Interviewer: What chemical problem does this site pose?

Designer: The target is a Lachnospiraceae toxin, or possibly one domain of it. Its strands and adjoining loops mix hydrophobic side chains with acidic and basic ones, so our binder, a nanobody, must cover greasy patches without burying charges that lack partners. Every structure here, and the effect of every substitution, is computed rather than measured.

Interviewer: The target sequence is: MEVIIIKSTKDDIQFSTGYLMLDLDYDTSDIVERLKELTLAEYSETLIDKDDSNPPLLFVFGKSIDNKLVYIKLKIKGNTSKKILCLSFHYARHNMNFPYK

The starting binder is: EVQLVESGGGVVQPGRSLRLSCAASGFTLSKHPMHWVRQAPGKGLEWIGNIHVKGSTFYNPSLKSLVTISRDDSTNTLYLQMNSLRAEDTAIYYCAREGAPGGDDDRGGLSLYWGKGTLVTVSS

Here is the predicted structure of the unmutated complex.
């Protein structure tokens, strides 16, 4: 499984991937391991990506790490050799809903 | 109340064609971008394509030659035409309307209002 981490920035630094990585002493392999742990119960919602429609589906998960909710947004690319783009991995700003929990 | 009800699913033989319908109520279908999405047993959701308000269509490149999306504004109905069906096309097929902005960061997206789904089984 190939995973690409996109480190997006926000107005509030505390909701950036870089802040989370520093706070948890994470490198990208730690993020990949947390992505491998995702379950259906942690699934939150599916969104349409208005910035890149190839493919347009975004899968949102919420994972509790050290008693803090982490917002995770993924895009799955490729038909034969699956690639996971991790577009978001940061502390959540808001509570999340989990339809399968 | 916004409702989307898919129909036209069932058991079909490989190589056949099938047209699915999505009846919309509680809103005018042609005023919203609409999507078709499917989920094969034990798999994740796969986007099929969409139709925009002005009628232009876009498709998943892996499915583009096999599917056509259309709508009939007079009956408020969305269609998915599928050709040359294969066993791997067995799935629950959903229509979906774009909703409000969602997401928790600057790369947000649009939420979806989902239909109930219709099962297509491609089996010999």
């Amino acid at each position: 499984m190939e995973v690409i981490i996109i480190k997006s920035t926000k107005d509030d630094i505390q909701f950036s991937t870089g802040y989370l990585m520093l706070d948890l002493d994470y490198d990208t392999s730690d993020i990949v391991e947390r992505l491998k742990e995702l379950t259906l119960a942690e699934y939150s919602e599916t969104l349409i990506d208005k910035d890149d429609s190839n493919p347009p589906l975004l899968f949102v998960f919420g994972k509790s790490i050290d008693n803090k909710l982490v917002y995770i947004k993924l895009k799955i690319k490729g038909n034969t050799s699956k690639k996971i783009l991790c577009l978001s991995f940061h502390y959540a700003r808001h509570n999340m809903n989990f339809p399968y929990k | 109340e916004v409702q989307l009800v898919e129909s036209g699913g069932g058991v079909v033989q490989p190589g056949r064609s099938l047209r699915l319908s999505c009846a919309a109520s509680g809103f005018t279908l042609s005023k919203h971008p609409m999507h078709w999405v499917r989920q094969a047993p034990g798999k994740g959701l796969e986007w099929i394509g969409n139709i925009h308000v002005k009628g232009s269509t876009f498709y998943n490149p892996s499915l583009k030659s096999l599917v056509t999306i259309s709508r009939d504004d007079s009956t408020n109905t969305l269609y998915l035409q599928m050709n040359s069906l294969r066993a791997e096309d067995t799935a629950i097929y959903y229509c979906a309307r774009e909703g409000a902005p969602g997401g928790d960061d600057d790369r947000g997206g649009l939420s979806l209002y989902w239909g109930k789904g219709t099962l297509v089984t491609v089996s010999s």

Numbering runs sequentially along each chain, without an antibody scheme. How do the two initially meet?

Designer: The binder's framework residues Leu45, Trp47 and Trp114 cover the target's Thr46, Pro56, Leu57 and Phe59, while binder His35 and Leu112 rest against target Ile48. The third binding loop, CDR3, supplies the hydrogen bonds and salt bridges. Each mutant is made from, and compared with, the best design so far, the incumbent.

Interviewer: Could tyrosine in place of Gly109, in CDR3, give the binder a tighter hold?

Designer: No, the predicted hold is looser. Glycine only grazes the target's Leu47 and Ile48, whereas tyrosine lies against its Leu47, Asp49, Leu58 and Lys73. Extra contact does not pay here, perhaps because glycine permits a backbone shape that other residues resist.

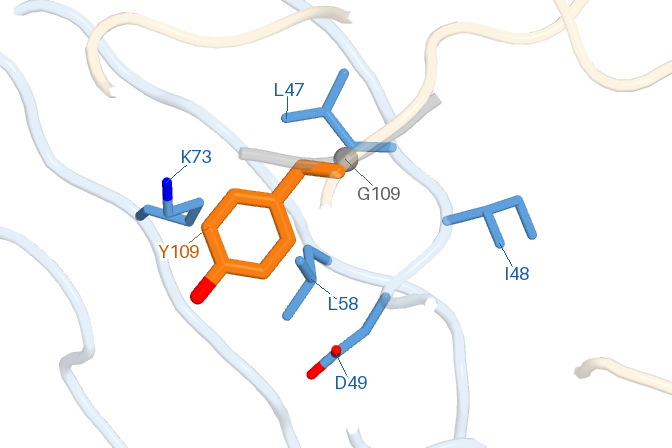
Tyrosine in place of Gly109 near target Leu47, Asp49, Leu58 and Lys73, with the old residue gray, the new orange and the target's blue. The close-ups each come from a single predicted structure, whose polar contacts are dashed; some don't hold up in repeat predictions, and the text doesn't count them.

Interviewer: Does arginine in place of Gly109 represent an improvement?

Designer: No, a large predicted regression. Where glycine sits lightly beside target Leu47 and Ile48, the arginine mutant cannot be placed reliably. That again suggests a need for smallness or flexibility, and the starting design remains the incumbent.

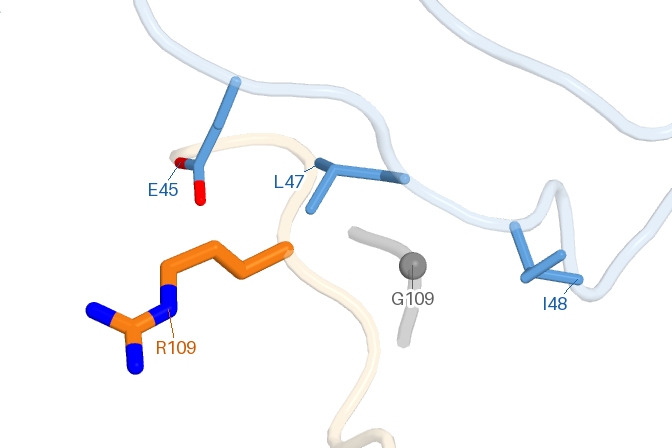
Arginine in place of Gly109, with target Glu45, Leu47 and Ile48.

Interviewer: Take glutamate in place of Gly102 together with asparagine in place of Asp104, both in CDR3. Does the pair favour or disfavour binding?

Designer: It favours predicted binding, and this mutant becomes the incumbent. Glycine hardly reaches target Leu47; glutamate lies against the target's Leu47 and Tyr71 and hydrogen bonds to that tyrosine, despite the like charge of target Glu45 nearby. Asparagine, like the aspartate before it, nestles against the target's Tyr71, Ala92 and Arg93. It gives up a backbone hydrogen bond to Tyr71, but now rests on target His94 and bonds to its backbone, as an amide donor can. Binder Asp106 also gains a salt bridge to target Arg93. This mutant alone cannot divide the credit between the substitutions.

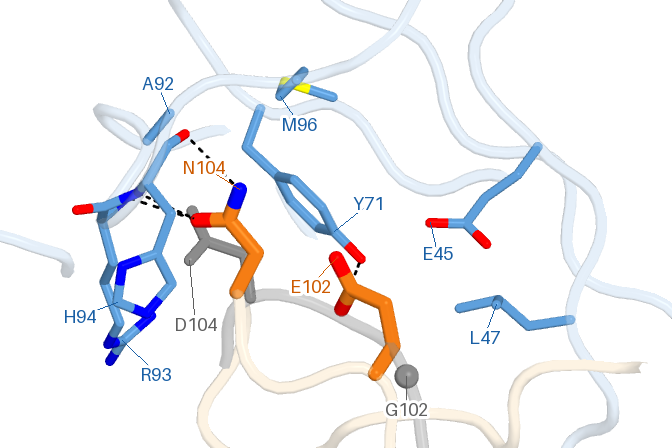
Glutamate in place of Gly102 and asparagine in place of Asp104, with target Glu45, Leu47, Tyr71, Arg93 and His94.

Interviewer: Would you expect arginine in place of Gly108, further along the loop, to loosen the hold?

Designer: No, it tightens the modelled hold and is carried forward. Glycine merely brushes target Lys73. Arginine reaches the target's Asp49, Asp51 and Leu87, forms a salt bridge with Asp49, and pairs its backbone with that of target Lys50. Matching this acidic patch plausibly outweighs both the nearby positive charge of target Lys75 and the losses elsewhere, including binder Asp106's new salt bridge and binder Arg107's backbone hydrogen bond to target Lys73.

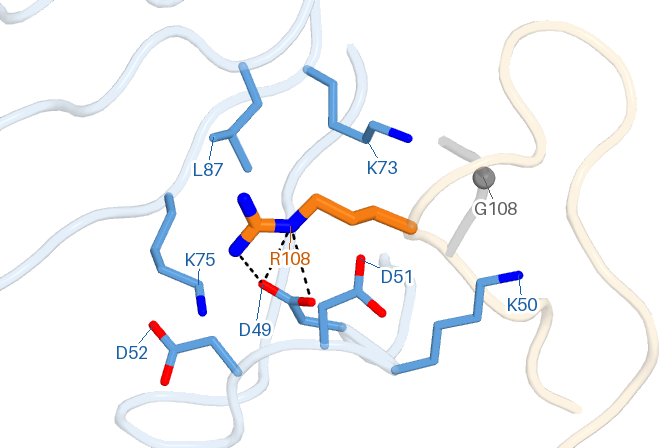
Arginine in place of Gly108, with target Asp49, Lys50, Asp51, Lys75 and Leu87.

Interviewer: Could glycine in place of Glu102 give a tighter hold?

Designer: No, a looser one is predicted. The contacts with target Leu47 and Tyr71 disappear, and binder Asp105 loses its hydrogen bond to target His90. Since the binder's Asn104 stays put, this reversal shows that the glutamate contributes in its own right.

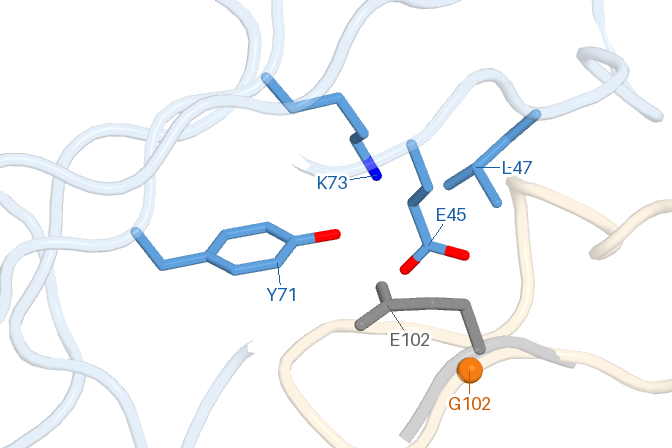
Glycine in place of Glu102, with target Glu45, Leu47, Tyr71 and Lys73.

Interviewer: Is tyrosine in place of Leu110, also in CDR3, an improvement?

Designer: No, a computed regression. Both residues make a backbone hydrogen bond with target Ile48 and lean on target Lys50, so the contacts do not explain the difference.

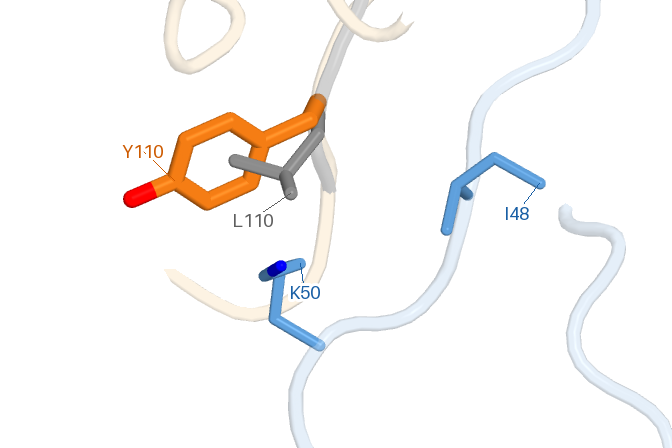
Tyrosine in place of Leu110, with target Ile48 and Lys50.

Interviewer: Comment on threonine in place of Asp105 combined with glycine in place of Arg108.

Designer: Together they strongly disfavour predicted binding. Aspartate forms a salt bridge with target Lys73 and hydrogen bonds with target Ser88 and His90; the neutral threonine keeps only the contact with target Tyr71. Glycine meanwhile surrenders the salt bridge to target Asp49. Two charge pairs vanish at once, so neither substitution can take all the blame.

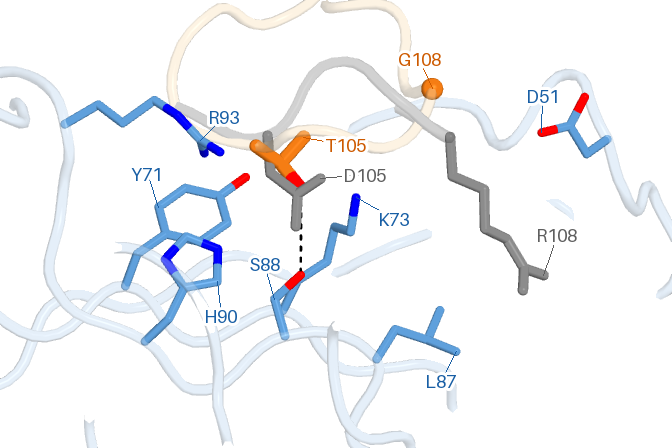
Threonine in place of Asp105 and glycine in place of Arg108, with target Asp51, Tyr71, Lys73, Ser88 and His90.

Interviewer: Would you expect tyrosine in place of His35, in CDR1, to loosen the hold?

Designer: Yes, the predicted hold loosens greatly. Histidine sits against target Ile48. Tyrosine keeps that contact and adds target Pro56, and further packing appears elsewhere. Those gains do not account for the loss, though the larger ring may disturb how the binder seats.

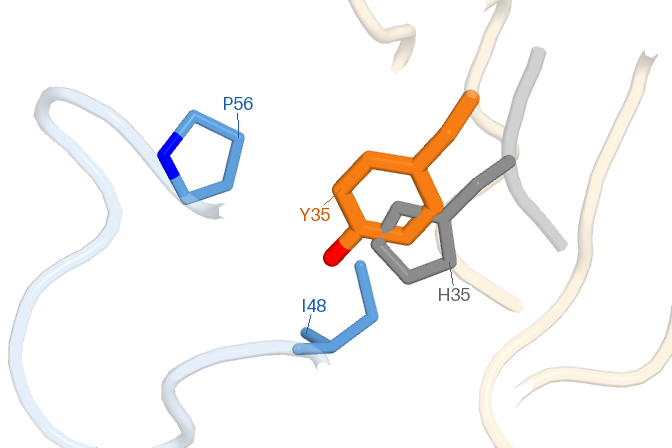
Tyrosine in place of His35, with target Ile48 and Pro56.

Interviewer: Could leucine in place of Glu102 tighten the hold?

Designer: No, the computed hold is far looser, with no dependable arrangement of the complex. Leucine might seem suited to target Leu47, but its side chain cannot reproduce glutamate's hydrogen bond to target Tyr71, which may be the more valuable interaction.

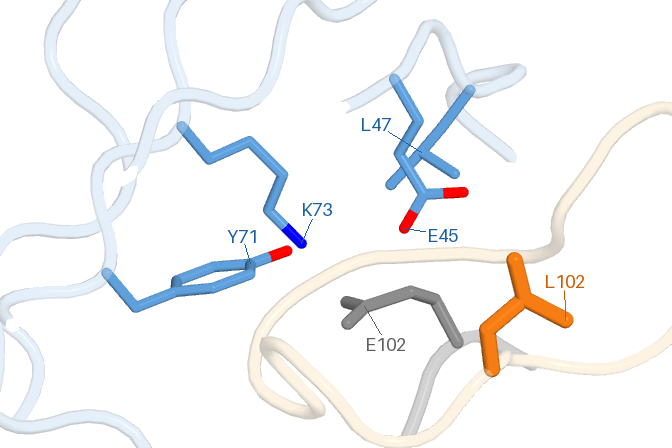
Leucine in place of Glu102, laid onto the earlier design's pose beside target Glu45, Leu47, Tyr71 and Lys73.

Interviewer: Does glutamine in place of Asp106, in CDR3, improve binding?

Designer: No, a large regression is predicted, and the binder's placement becomes uncertain. The aspartate has no consistent target contact in the incumbent, so contacts offer no explanation. It might help shape the loop, or complement nearby positive charge.

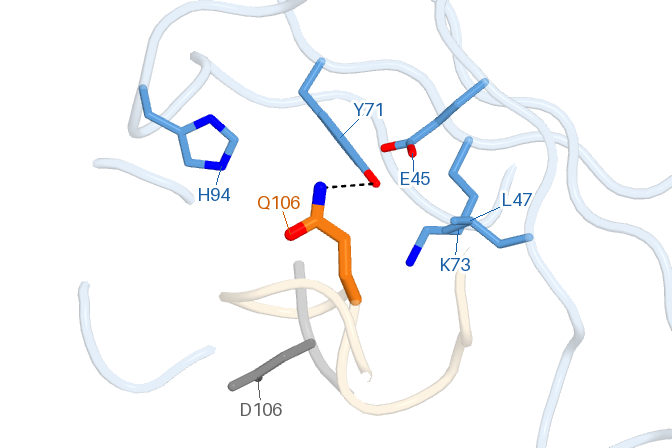
Glutamine in place of Asp106, with target Tyr71, Lys73 and His94.

Interviewer: Does glycine in place of Ser111, late in CDR3, favour or disfavour binding?

Designer: It heavily disfavours modelled binding and leaves no trustworthy pose. Serine only skims the target's Glu45 and Leu47, so its value may lie in steadying a loop that glycine makes too mobile.

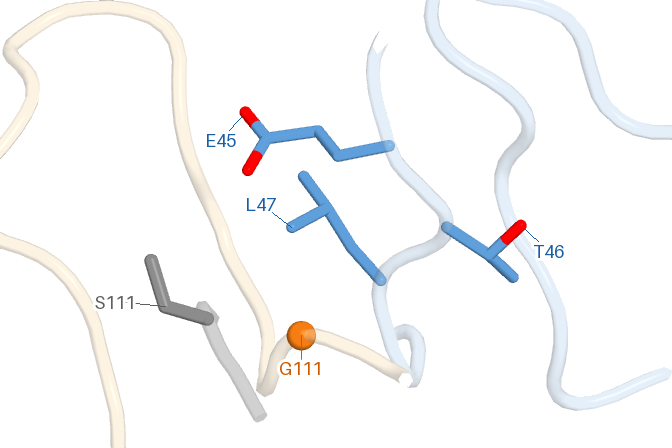
Glycine in place of Ser111, with target Glu45, Thr46 and Leu47.

Interviewer: Would methionine in place of Glu98, at the base of CDR3, together with valine in place of Gly109, loosen the hold?

Designer: Yes, the expected hold is much looser. In the incumbent, the glutamate just brushes target Ile48, and the glycine lightly meets the target's Leu47, Ile48, Leu58 and Lys73. The mutant's pose is too uncertain to interpret, and either substitution could be responsible.

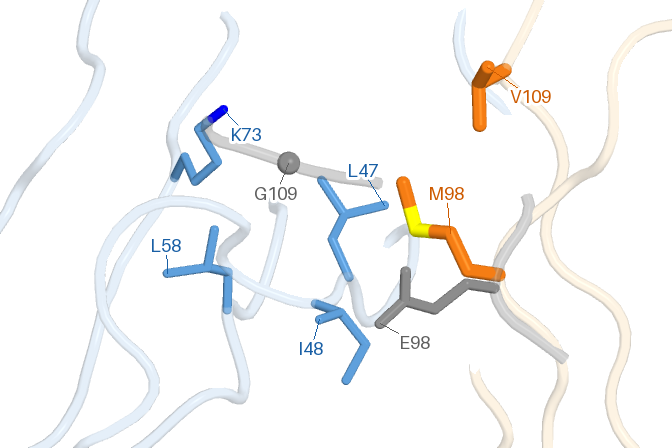
Methionine in place of Glu98 and valine in place of Gly109, laid onto the earlier design's pose beside target Leu47, Ile48, Leu58 and Lys73.

Interviewer: Could tryptophan in place of Glu102 give a tighter hold?

Designer: No, a far looser one is predicted, without a reliable pose. Glycine, leucine and tryptophan all fall short, which suggests that the spot beside target Leu47 and Tyr71 suits a slender side chain ending in a hydrogen bond acceptor.

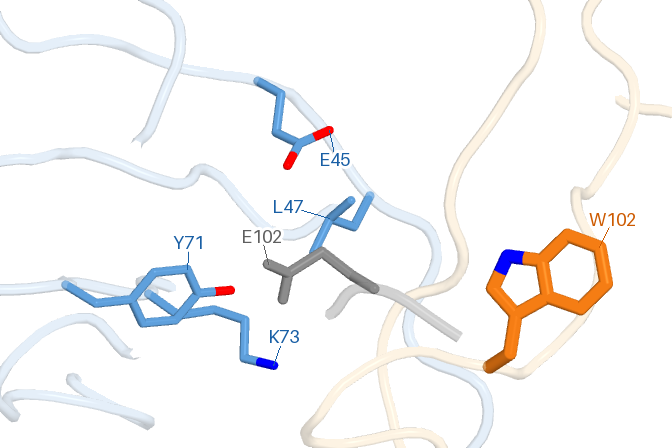
Tryptophan in place of Glu102, laid onto the earlier design's pose beside target Glu45, Leu47, Tyr71 and Lys73.

Interviewer: Is alanine in place of Leu110 an improvement?

Designer: No, a predicted regression. The contacts with target Ile48 and Lys50 persist, and binder Glu98 even gains a salt bridge to that lysine, so the cause is not evident. With tyrosine also worse, leucine's intermediate size may simply fit better.

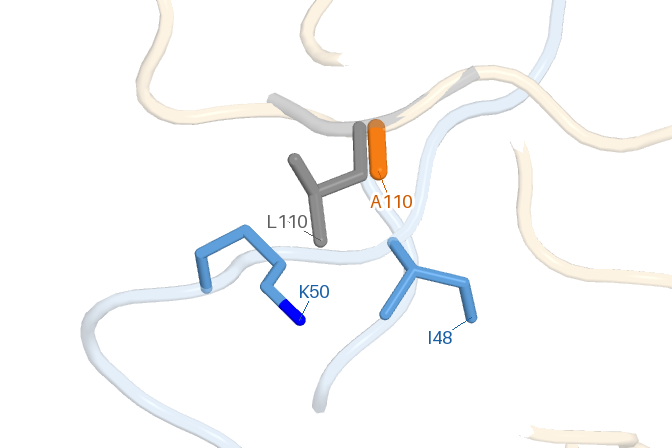
Alanine in place of Leu110, with target Ile48 and Lys50.

Interviewer: Comment on whether phenylalanine in place of Glu98 favours binding.

Designer: It sharply disfavours computed binding, and the mutant has no well-defined placement. Glutamate's slight contact with target Ile48 hardly explains this; perhaps the loop's base accommodates a bulky hydrophobic group poorly.

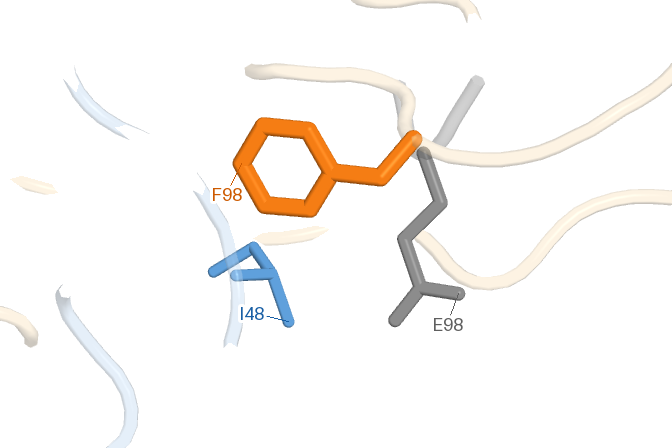
Phenylalanine in place of Glu98, laid onto the earlier design's pose beside target Ile48.

Interviewer: Would you expect valine in place of Gly109, by itself, to loosen the hold?

Designer: Yes, greatly, in the prediction. Glycine's light contacts around target Leu47 and Leu58 give way to an uncertain pose. Valine is therefore harmful without the methionine, and like tyrosine and arginine it may crowd or strain this part of the loop.

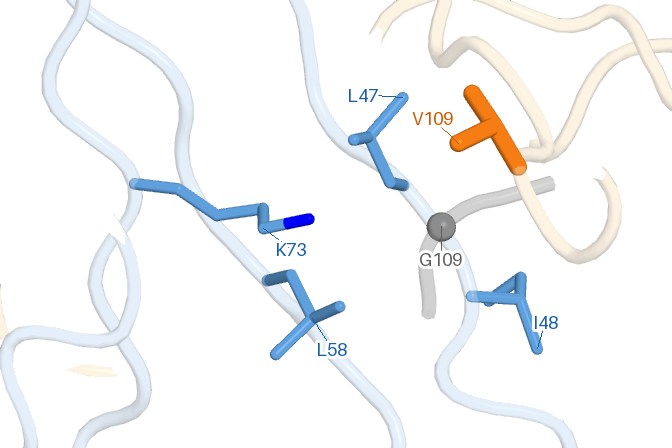
Valine in place of Gly109, with target Leu47, Ile48, Leu58 and Lys73.

Interviewer: Could glycine in place of Arg107, in the same loop, give a tighter hold?

Designer: Yes, the predicted hold is tighter, and this mutant becomes the incumbent. In the starting design, Arg107 forms salt bridges with target Asp49 and Asp51, but by now it only grazes target Lys50, as does glycine. Those contacts do not explain the gain. With binder Arg108 serving the acidic patch, glycine may remove a redundant charge or let the loop relax.

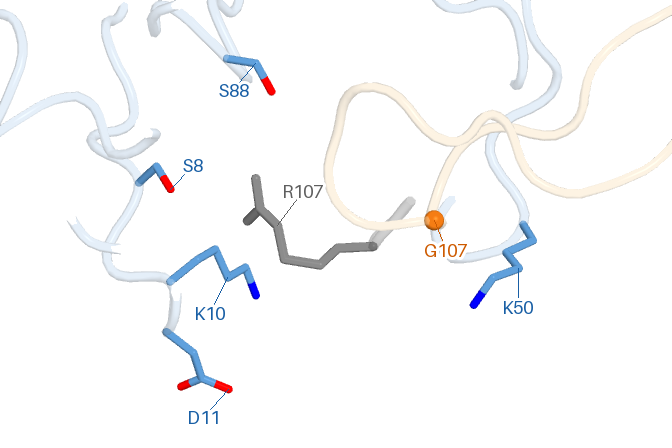
Glycine in place of Arg107, with target Lys10, Asp11, Lys50 and Ser88.

Interviewer: Does tyrosine in place of Asp105 represent an improvement?

Designer: No, a large predicted regression. Tyrosine rests on target Arg93, abandoning aspartate's bonds to the target's Lys73, Ser88 and His90. Binder Glu102 picks up a salt bridge to that lysine but loses its packing against target Tyr71. As the threonine mutant also hints, this polar cluster seems to prefer a compact carboxylate.

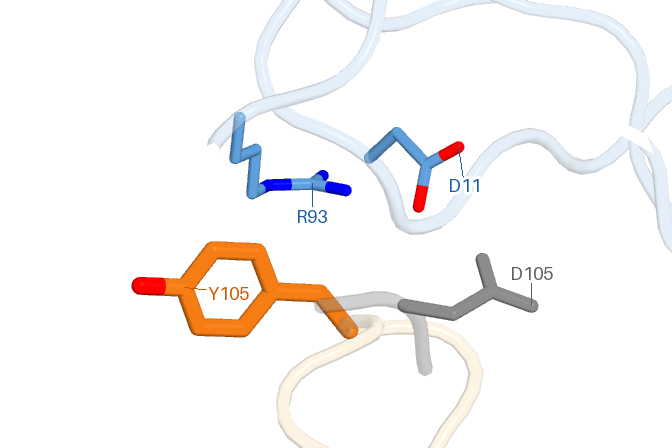
Tyrosine in place of Asp105, with the old binder laid onto the new pose beside target Asp11 and Arg93.

Interviewer: Which design is best overall?

Designer: The one carrying Glu102, Asn104, Gly107 and Arg108. It is predicted to bind far better than the start, with a confidently modelled interface. Its sequence is: EVQLVESGGGVVQPGRSLRLSCAASGFTLSKHPMHWVRQAPGKGLEWIGNIHVKGSTFYNPSLKSLVTISRDDSTNTLYLQMNSLRAEDTAIYYCAREGAPEGNDDGRGLSLYWGKGTLVTVSS

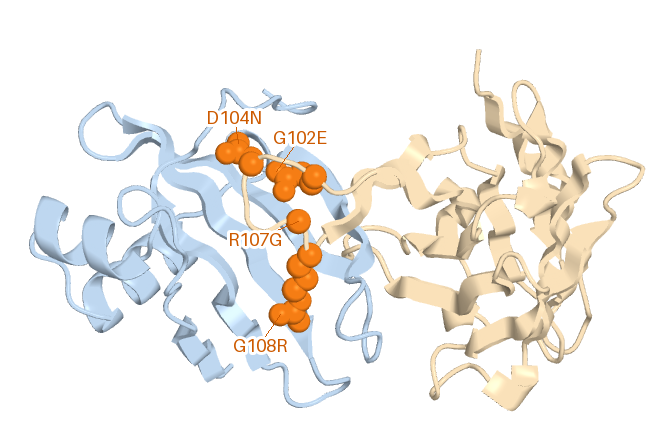
The whole final complex, with the target pale blue, the binder pale orange and the side chains that differ from the start as orange spheres.

Interviewer: What does this target want from a binder?

Designer: The predictions favour well-placed polar groups beside a hydrophobic footing. Binder Leu45, Trp47, Leu112 and Trp114 provide that footing along with His35, while the medium-sized Leu110 pairs its backbone with target Ile48. In CDR3, they favour glutamate at 102 for target Tyr71, a short acid at 105 for target Lys73, Ser88 and His90, and arginine at 108, which ends up bridging to both target Asp49 and Asp51. Binder Asn104 bonds to the backbone of target Arg93 and His94, though its separate benefit is untested.

They also favour glycine at binder positions 107 and 109, and keeping Glu98, Ser111 and Asp106, the last of which pairs with target Lys73 in the final design. Avoid hydrophobic replacements for the loop's acids and a larger ring at binder position 35, and do not assume that a residue with little target contact is free to change.